Nanobody variants against an Oceanospirillaceae sulfurtransferase

The starting design is a 119-residue nanobody (VHH) that sits against a largely helical face of its target, a sulfurtransferase from Oceanospirillaceae. All structures here are computed, and the effects on binding are estimates that no experiment has tested.

Target sequence: MTSIKTIQCEDVPALLAQHDTLILDCRDLGDYRNGHMDGAMHSHDDLVEGLIRRGDKSRTMLIYCYSDHRSEHLTEFFTGFGFGSVYNLAGGYNRWQQQGQESGHG

Starting nanobody: EVQLVESGGGLVQAGGSLRLSCAASGFTVSSNTMGWYRQAPGKQRVVVASIFSTGTTLIANSVKGRFTISRDNAKNTVYLQMNSLKPEDTAVYYCARGDLTGPLDDWSWGQGTQVTVSS

In silico complex, binder last:
Amino acid sequence: MTSIKTIQCEDVPALLAQHDTLILDCRDLGDYRNGHMDGAMHSHDDLVEGLIRRGDKSRTMLIYCYSDHRSEHLTEFFTGFGFGSVYNLAGGYNRWQQQGQESGHG
Amino acid sequence: EVQLVESGGGLVQAGGSLRLSCAASGFTVSSNTMGWYRQAPGKQRVVVASIFSTGTTLIANSVKGRFTISRDNAKNTVYLQMNSLKPEDTAVYYCARGDLTGPLDDWSWGQGTQVTVSS
């Protein structure tokens, strides 16, 4: 069993200081629209396909969901298609919100 | 009930070819993202190919140019054509309905079919 790369909320600022970090939100679209990490894109089939076919696979990816295993599957998927630095957010958006990391945008 | 049944695995000499089949029931393959994954002994299961509902295919870099994914919608079946096989392709191969953004938390997986590539 290969370990999934996981990052804790308190280490996210250091990760985001790296250039070209892609942030994917794999929660439901409605919840994404109600609030998400700054700069996160909503993960859906067209976006995922486009990133794999045409994206810069040297970019770091940060993937989060609510707090469940869904983001782990997507992490494995991108890693399998050649992305070298794909991280799952431990505790997901629920923990991120608890730490007050969001500033006022939806 | 969703079922996926893989077949077509076996022992093959390096440089050879195999065609894996994944017969699906309980859902329509053409309406879903489908994929082939493999798990070598002691390693994490990884995707090797995917086909989206649109028919667009993605192939993992490690097998690009050697593997092709396709489907036959009339037979509700997904295929993996594996050419120029290498010993490192030895693994159990799984067919899966990949739920990248849907409401289901459970991925649907088949039982797997063993592919062994001898040097």

Numbering runs sequentially along each chain and follows no antibody scheme. Binder V47 in the framework, S50 and L58 in CDR2, and L100 in CDR3 cover a hydrophobic patch formed by target V48, I52, F77 and F81. Beside it, binder T33, F52 and T56 meet the target's acidic D45 and E49. Further along CDR3, D105 forms a salt bridge with target R70, and W107 rests on target H73. Each variant makes replacements in the running best nanobody and is compared with it.

1. F52->K + L58->Y + W107->Y replaces residues that touch, respectively, target D45 and E49; I52, R53 and F81; and H73. With these replacements, the complex is predicted to be less stable, and the start remains the running best. No reliable pose emerges, so contacts cannot explain the loss or show whether the lysine reaches the acidic pair.

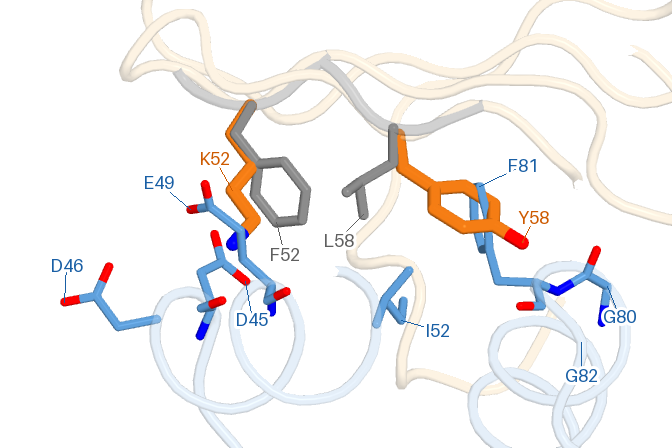
L58->Y and F52->K are laid onto the earlier pose near target D45, E49, I52 and F81, with old side chains gray, new ones orange and target residues blue. Here and below, any dashes link polar atoms that lie close in one sampled model; the text follows the consensus of the predictions, so the two can differ.

2. F52->R + I59->S + L100->T changes the ring beside target D45 and E49, an isoleucine grazing target F81, and a leucine against target V48 and F77. In predicted binding, the variant is impaired. Its placement is uncertain. Making three hydrophobic side chains polar may weaken packing, but their effects cannot be separated.

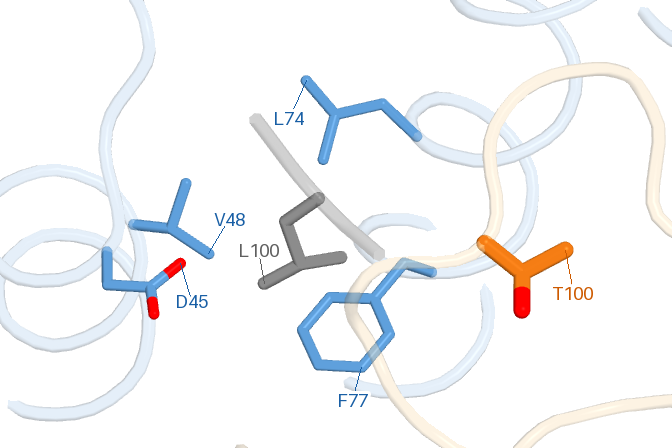
L100->T is laid onto the earlier pose beside target D45, V48, L74 and F77.

3. L100->F + T101->S alters CDR3 where L100 meets target V48 and F77 and T101 meets target H44. With this pair, the binder is expected to bind far more avidly, and it becomes the running best. F100 keeps the leucine's partners and adds target H44, D45 and L74. Its backbone hydrogen-bonds to target S43, and binder S101 bonds to that residue's backbone. The larger ring probably fills the hydrophobic patch better while serine secures its edge, though neither replacement is tested alone.

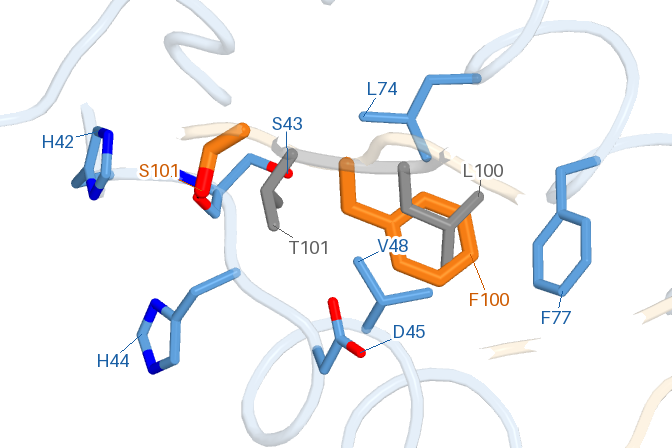
L100->F and T101->S are shown with target S43, H44, V48, L74 and F77.

4. T56->I + F100->S removes a threonine that hydrogen-bonds to target E49 and touches R53, along with the ring against target V48, L74 and F77. The predicted effect on affinity is strongly detrimental. There is no dependable pose to inspect, but serine is presumably too small and polar to stand in for the ring, and isoleucine cannot supply threonine's hydroxyl.

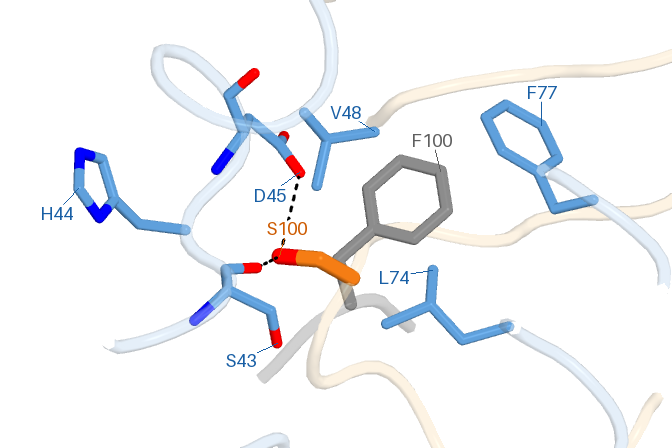
F100->S is shown with target S43, H44, D45, V48, L74 and F77.

5. The binder is altered by S50->A + G102->S + D105->G. S50 lies against target F77 and F81, G102 skims target D28 and R70, and D105 now only brushes R70. The modelled grip loosens. A50 keeps both aromatic partners and binder L104 gains contact with R70, but S102 and G105 hold nothing steadily. These small contact changes do not clearly explain the loss.

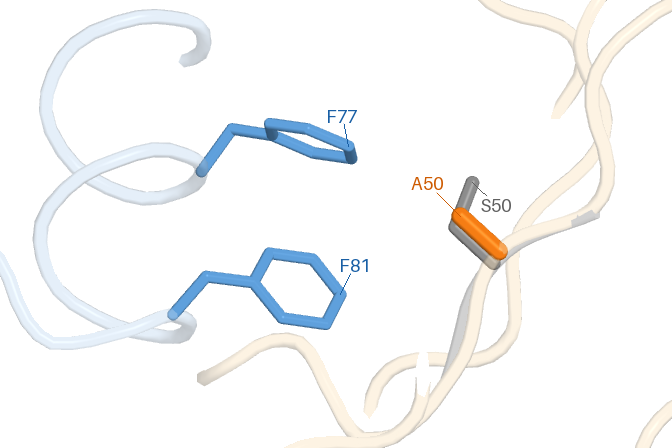
S50->A is shown beside target F77 and F81.

6. F52->I + T56->P + G102->I changes the ring against target D45, E49 and F77, the threonine bonded to E49, and the glycine near target D28 and R70. With these replacements, the complex is predicted to be about as stable as before, and the running best stands. Binder I52 retains D45, P56 rests on E49, and I102 makes only marginal contact. New hydrogen bonds from binder T57 and N61 to target R53 and G80 may offset what is lost.

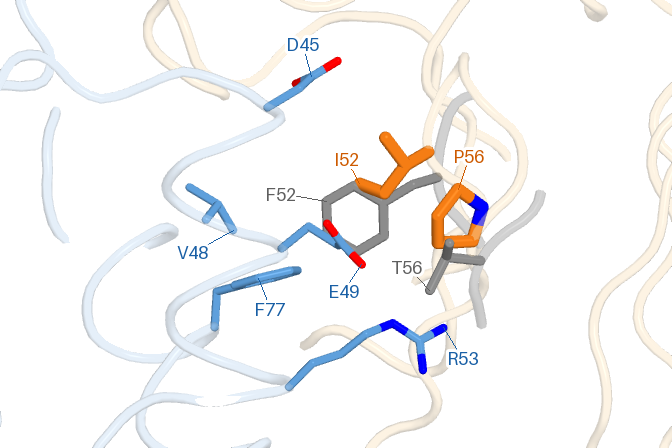
F52->I and T56->P are shown with target D45, V48, E49, R53 and F77.

7. F52->E + G102->D puts acids in place of the ring touching target D45, E49 and F77 and the glycine near target D28 and R70. Computed binding is severely impaired. The model settles on no trustworthy pose. Repulsion is a plausible cause, since both new carboxylates would sit near acidic target residues.

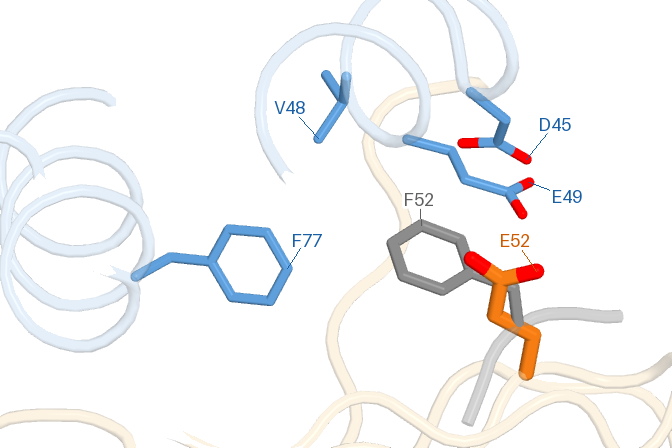
F52->E is shown with target D45, V48, E49 and F77.

8. D99->E lengthens by one methylene a CDR3 side chain that lies against target R70 and forms a salt bridge with it. With this replacement, the binder is expected to bind much more avidly, and it becomes the running best. E99 keeps the bridge and adds a backbone hydrogen bond to R70. Binder S101 gains target C26 and H42, and binder T57 bonds to target R53, while some contacts disappear, including binder T33's bond to target D45. The extra reach may let the loop settle more favorably.

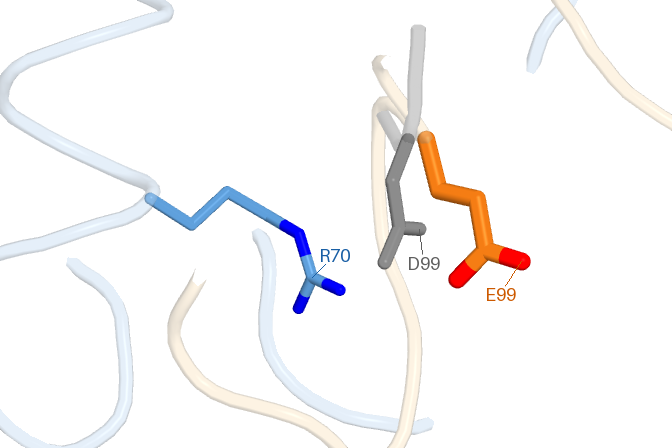
D99->E is shown beside target R70.

9. D105->Y + D106->K replaces two CDR3 acids. In the running best, D105 hydrogen-bonds to target Y66, S67, H69 and R70, mostly through their backbone, while D106 touches target H69 and bonds to H73. The expected effect on affinity is strongly detrimental. Y105 lies on R70 and H73 without those bonds, and K106 hardly reaches R70. Losing the polar network and placing a positive charge near arginine may both contribute.

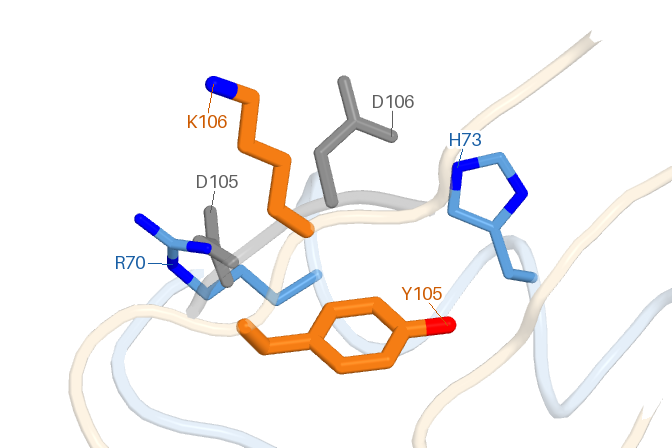
D105->Y and D106->K are shown near target R70 and H73, with the old binder laid onto the new pose.

10. The binder is altered by W107->A, at a CDR3 ring that now lies across target H73, L74 and F77. Its predicted grip is greatly loosened. Alanine makes no lasting contact, and binder D106 loses its hydrogen bond to H73. This single replacement suggests that the broad indole both covers the target helix and steadies the neighboring loop.

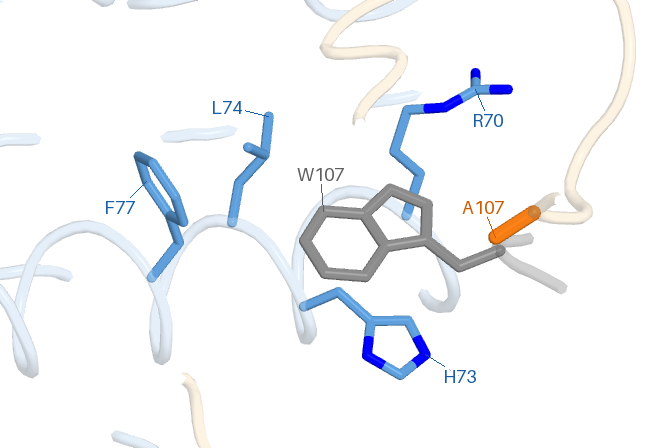
W107->A is shown with target R70, H73, L74 and F77.

11. L58->I + I59->Y + P103->R changes a leucine against target I52, R53 and F81, an isoleucine grazing F81, and a proline on target D28. With these replacements, the modelled complex is about as stable as before, so they are not carried forward. I58 keeps target I52 and F81, Y59 remains peripheral, and R103 forms salt bridges with target D28 and D31. Such gains may be balanced by losses, including binder T57's bond to target R53.

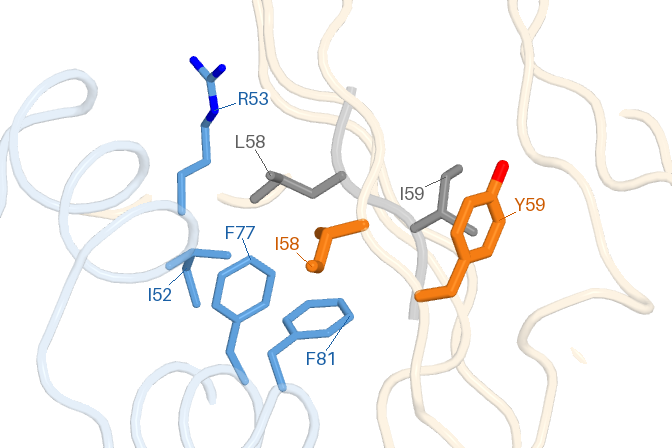
L58->I and I59->Y are shown with target I52, R53, F77 and F81.

12. F100->I + S101->Q changes the ring against target D45, V48, L74 and F77 and the serine bonded to the backbone of target S43. Predicted binding is sharply impaired. I100 no longer reaches F77, and binder S50 loses it too. Q101 touches target C26, H42 and S43 but lacks the serine's hydrogen bond. The site seems to suit an aromatic ring followed by a small hydroxyl side chain.

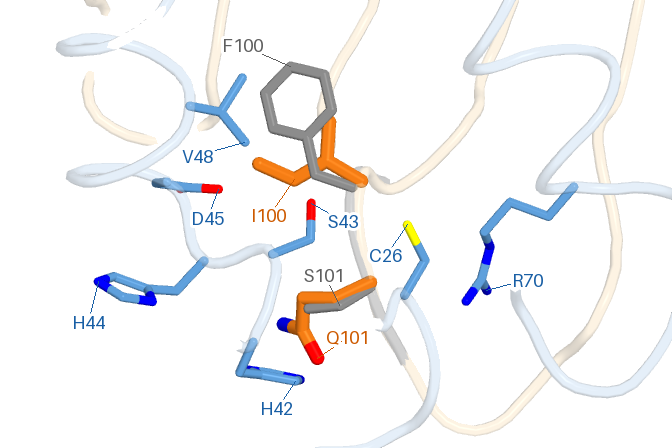
F100->I and S101->Q are shown with target C26, H42, S43, D45 and V48.

13. L58->F + L104->G + W107->D alters the leucine on target I52, R53 and F81, a leucine whose backbone bonds to target R70, and the indole on target H73, L74 and F77. With this set, the binder is expected to bind far less avidly. F58 keeps its partners and adds target E49, and G104 keeps the backbone bond, but D107 only skims target H69 and H73. Given variant 10, losing tryptophan is the likeliest cause.

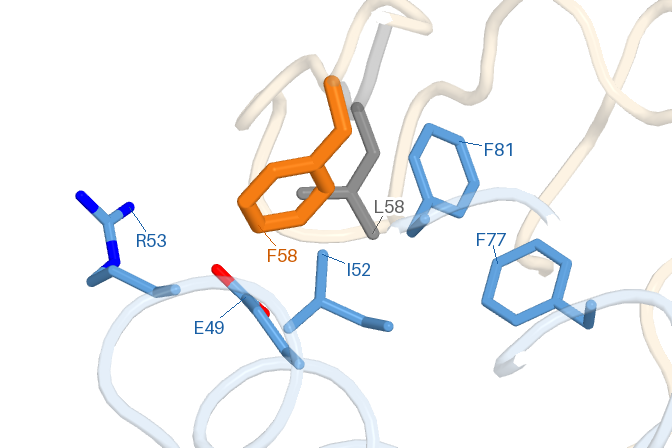
L58->F is shown with target E49, I52, R53, F77 and F81.

14. D105->P replaces only the aspartate bonded to target Y66, S67, H69 and R70. The computed effect on affinity is detrimental. P105 retains just a backbone bond to R70, and binder E99 and G102 lose backbone bonds to target R70 and D28, respectively. Proline has no polar side chain and restricts the backbone, which may disturb the surrounding loop.

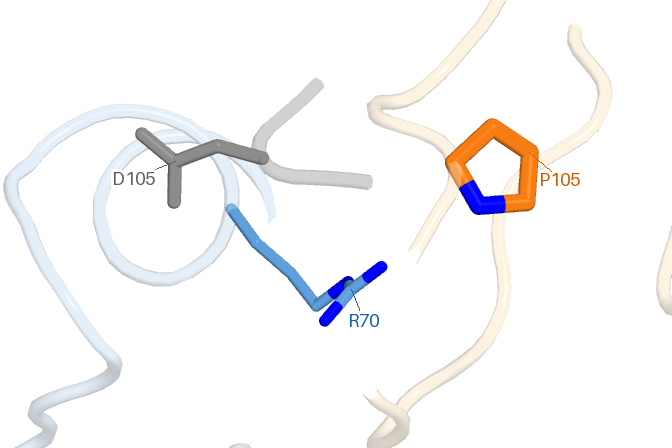
D105->P is shown beside target R70, with the old binder laid onto the new pose.

15. The binder is altered by D105->T + W107->L, at the same hydrogen-bonding aspartate and the indole covering target H73, L74 and F77. Its modelled grip is much loosened. T105 scarcely meets target R70, and L107 reaches only H73. Binder Y37 gains a hydrogen bond to H73 as binder D106 loses one. Leucine appears to cover too little of the helix, although the lost bonds at position 105 may also matter.

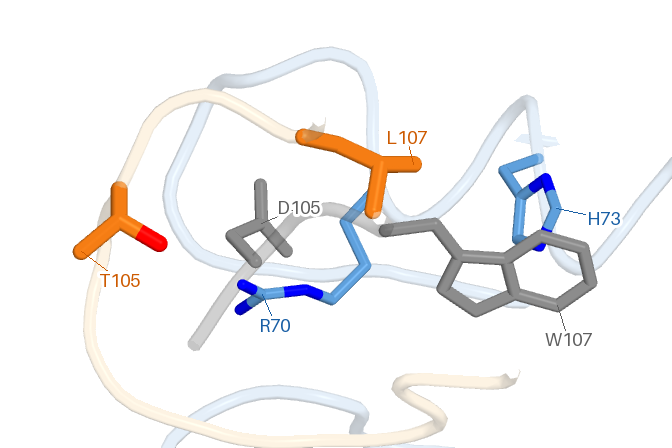
D105->T and W107->L are shown near target R70 and H73, with the old binder laid onto the new pose.

16. E99->R + G102->E + L104->W changes three residues whose backbones bond to target R70. E99 also forms a salt bridge with it, and G102 pairs with the backbone of target C26 and D28. With these replacements, the complex is predicted to be far less stable. R99 has no persistent contact, although E102 now bridges to R70 and W104 lies against C26 and R70. Repulsion between the arginines or crowding of the loop may outweigh the new contacts.

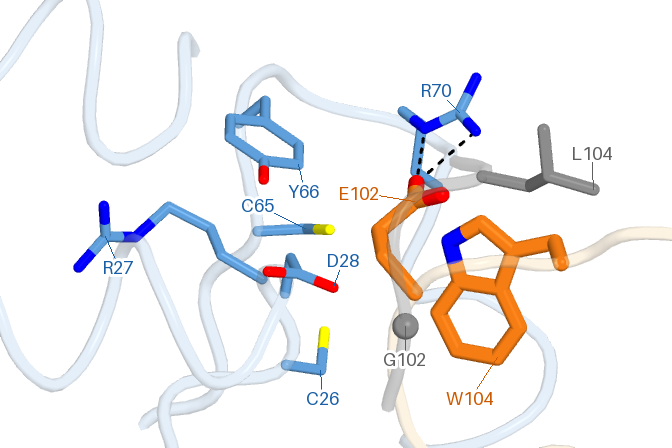
G102->E and L104->W are shown with target C26, R27, D28, C65, Y66 and R70.

17. E99->G + L104->V + D105->N replaces the glutamate paired with target R70, the leucine whose backbone bonds to it, and the aspartate bonded to target Y66, S67, H69 and R70. Predicted binding is improved, making this the running best. G99 and V104 keep their backbone bonds to R70, while N105 simply rests against it. Binder S101 gains a backbone bond to R70, and framework Y37 and R45 engage target E76, the latter through a salt bridge. A slight reseating may repay the lost polar contacts, but no single replacement can be credited.

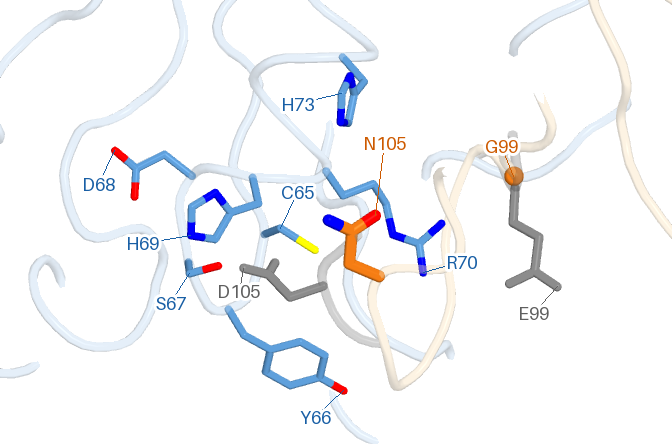
D105->N and E99->G are shown with target Y66, S67, H69, R70 and H73.

18. S53->G removes a CDR2 side chain that only grazes target D45. With it, the binder is expected to bind about as before, and the running best stands. G53 makes no steady contact, and binder Q44 loses its packing against target T2. The serine seems to contribute little.

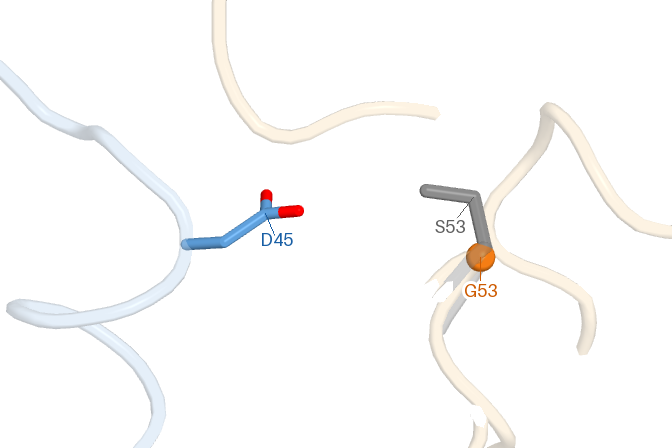
S53->G is shown beside target D45.

The best design overall is variant 17, which is predicted to bind far better than the start. Its net replacements are D99->G + L100->F + T101->S + L104->V + D105->N.

Final nanobody: EVQLVESGGGLVQAGGSLRLSCAASGFTVSSNTMGWYRQAPGKQRVVVASIFSTGTTLIANSVKGRFTISRDNAKNTVYLQMNSLKPEDTAVYYCARGGFSGPVNDWSWGQGTQVTVSS

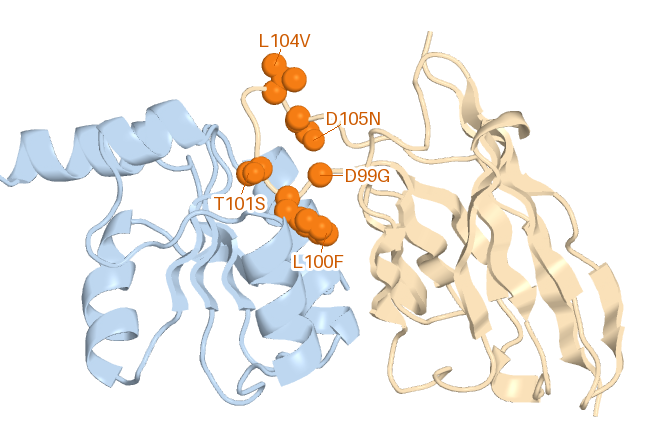
The whole final complex is shown with the target pale blue, the binder pale orange, and side chains that differ from the start as orange spheres.

The predictions favor a binder whose CDR3 lays two aromatic side chains on the target's helices: F100 against V48, L74 and F77, and W107 against H73 and L74. The evidence is most direct for W107, which is tested alone. Binder V47, S50 and L58 cover the rest of the hydrophobic patch, while framework Y37 and R45 meet target E76. Binder positions 52 and 58 accept isoleucine in the combinations tried, and position 53 needs no side chain.

Between and beside the aromatic anchors, the models favor compact residues that leave room for backbone hydrogen bonds: S101 to target S43, G102 to target C26 and D28, and positions 99 and 104 to target R70. Glutamate outperforms aspartate at 99, yet glycine there, together with V104 and N105, does better still, so an acid is not essential at either 99 or 105. The predictions disfavor smaller side chains at 100 or 107 and proline at 105. On the weaker evidence of combined replacements, they also disfavor either charge at 52, positive charge at 99 or 106, and a long side chain at 101.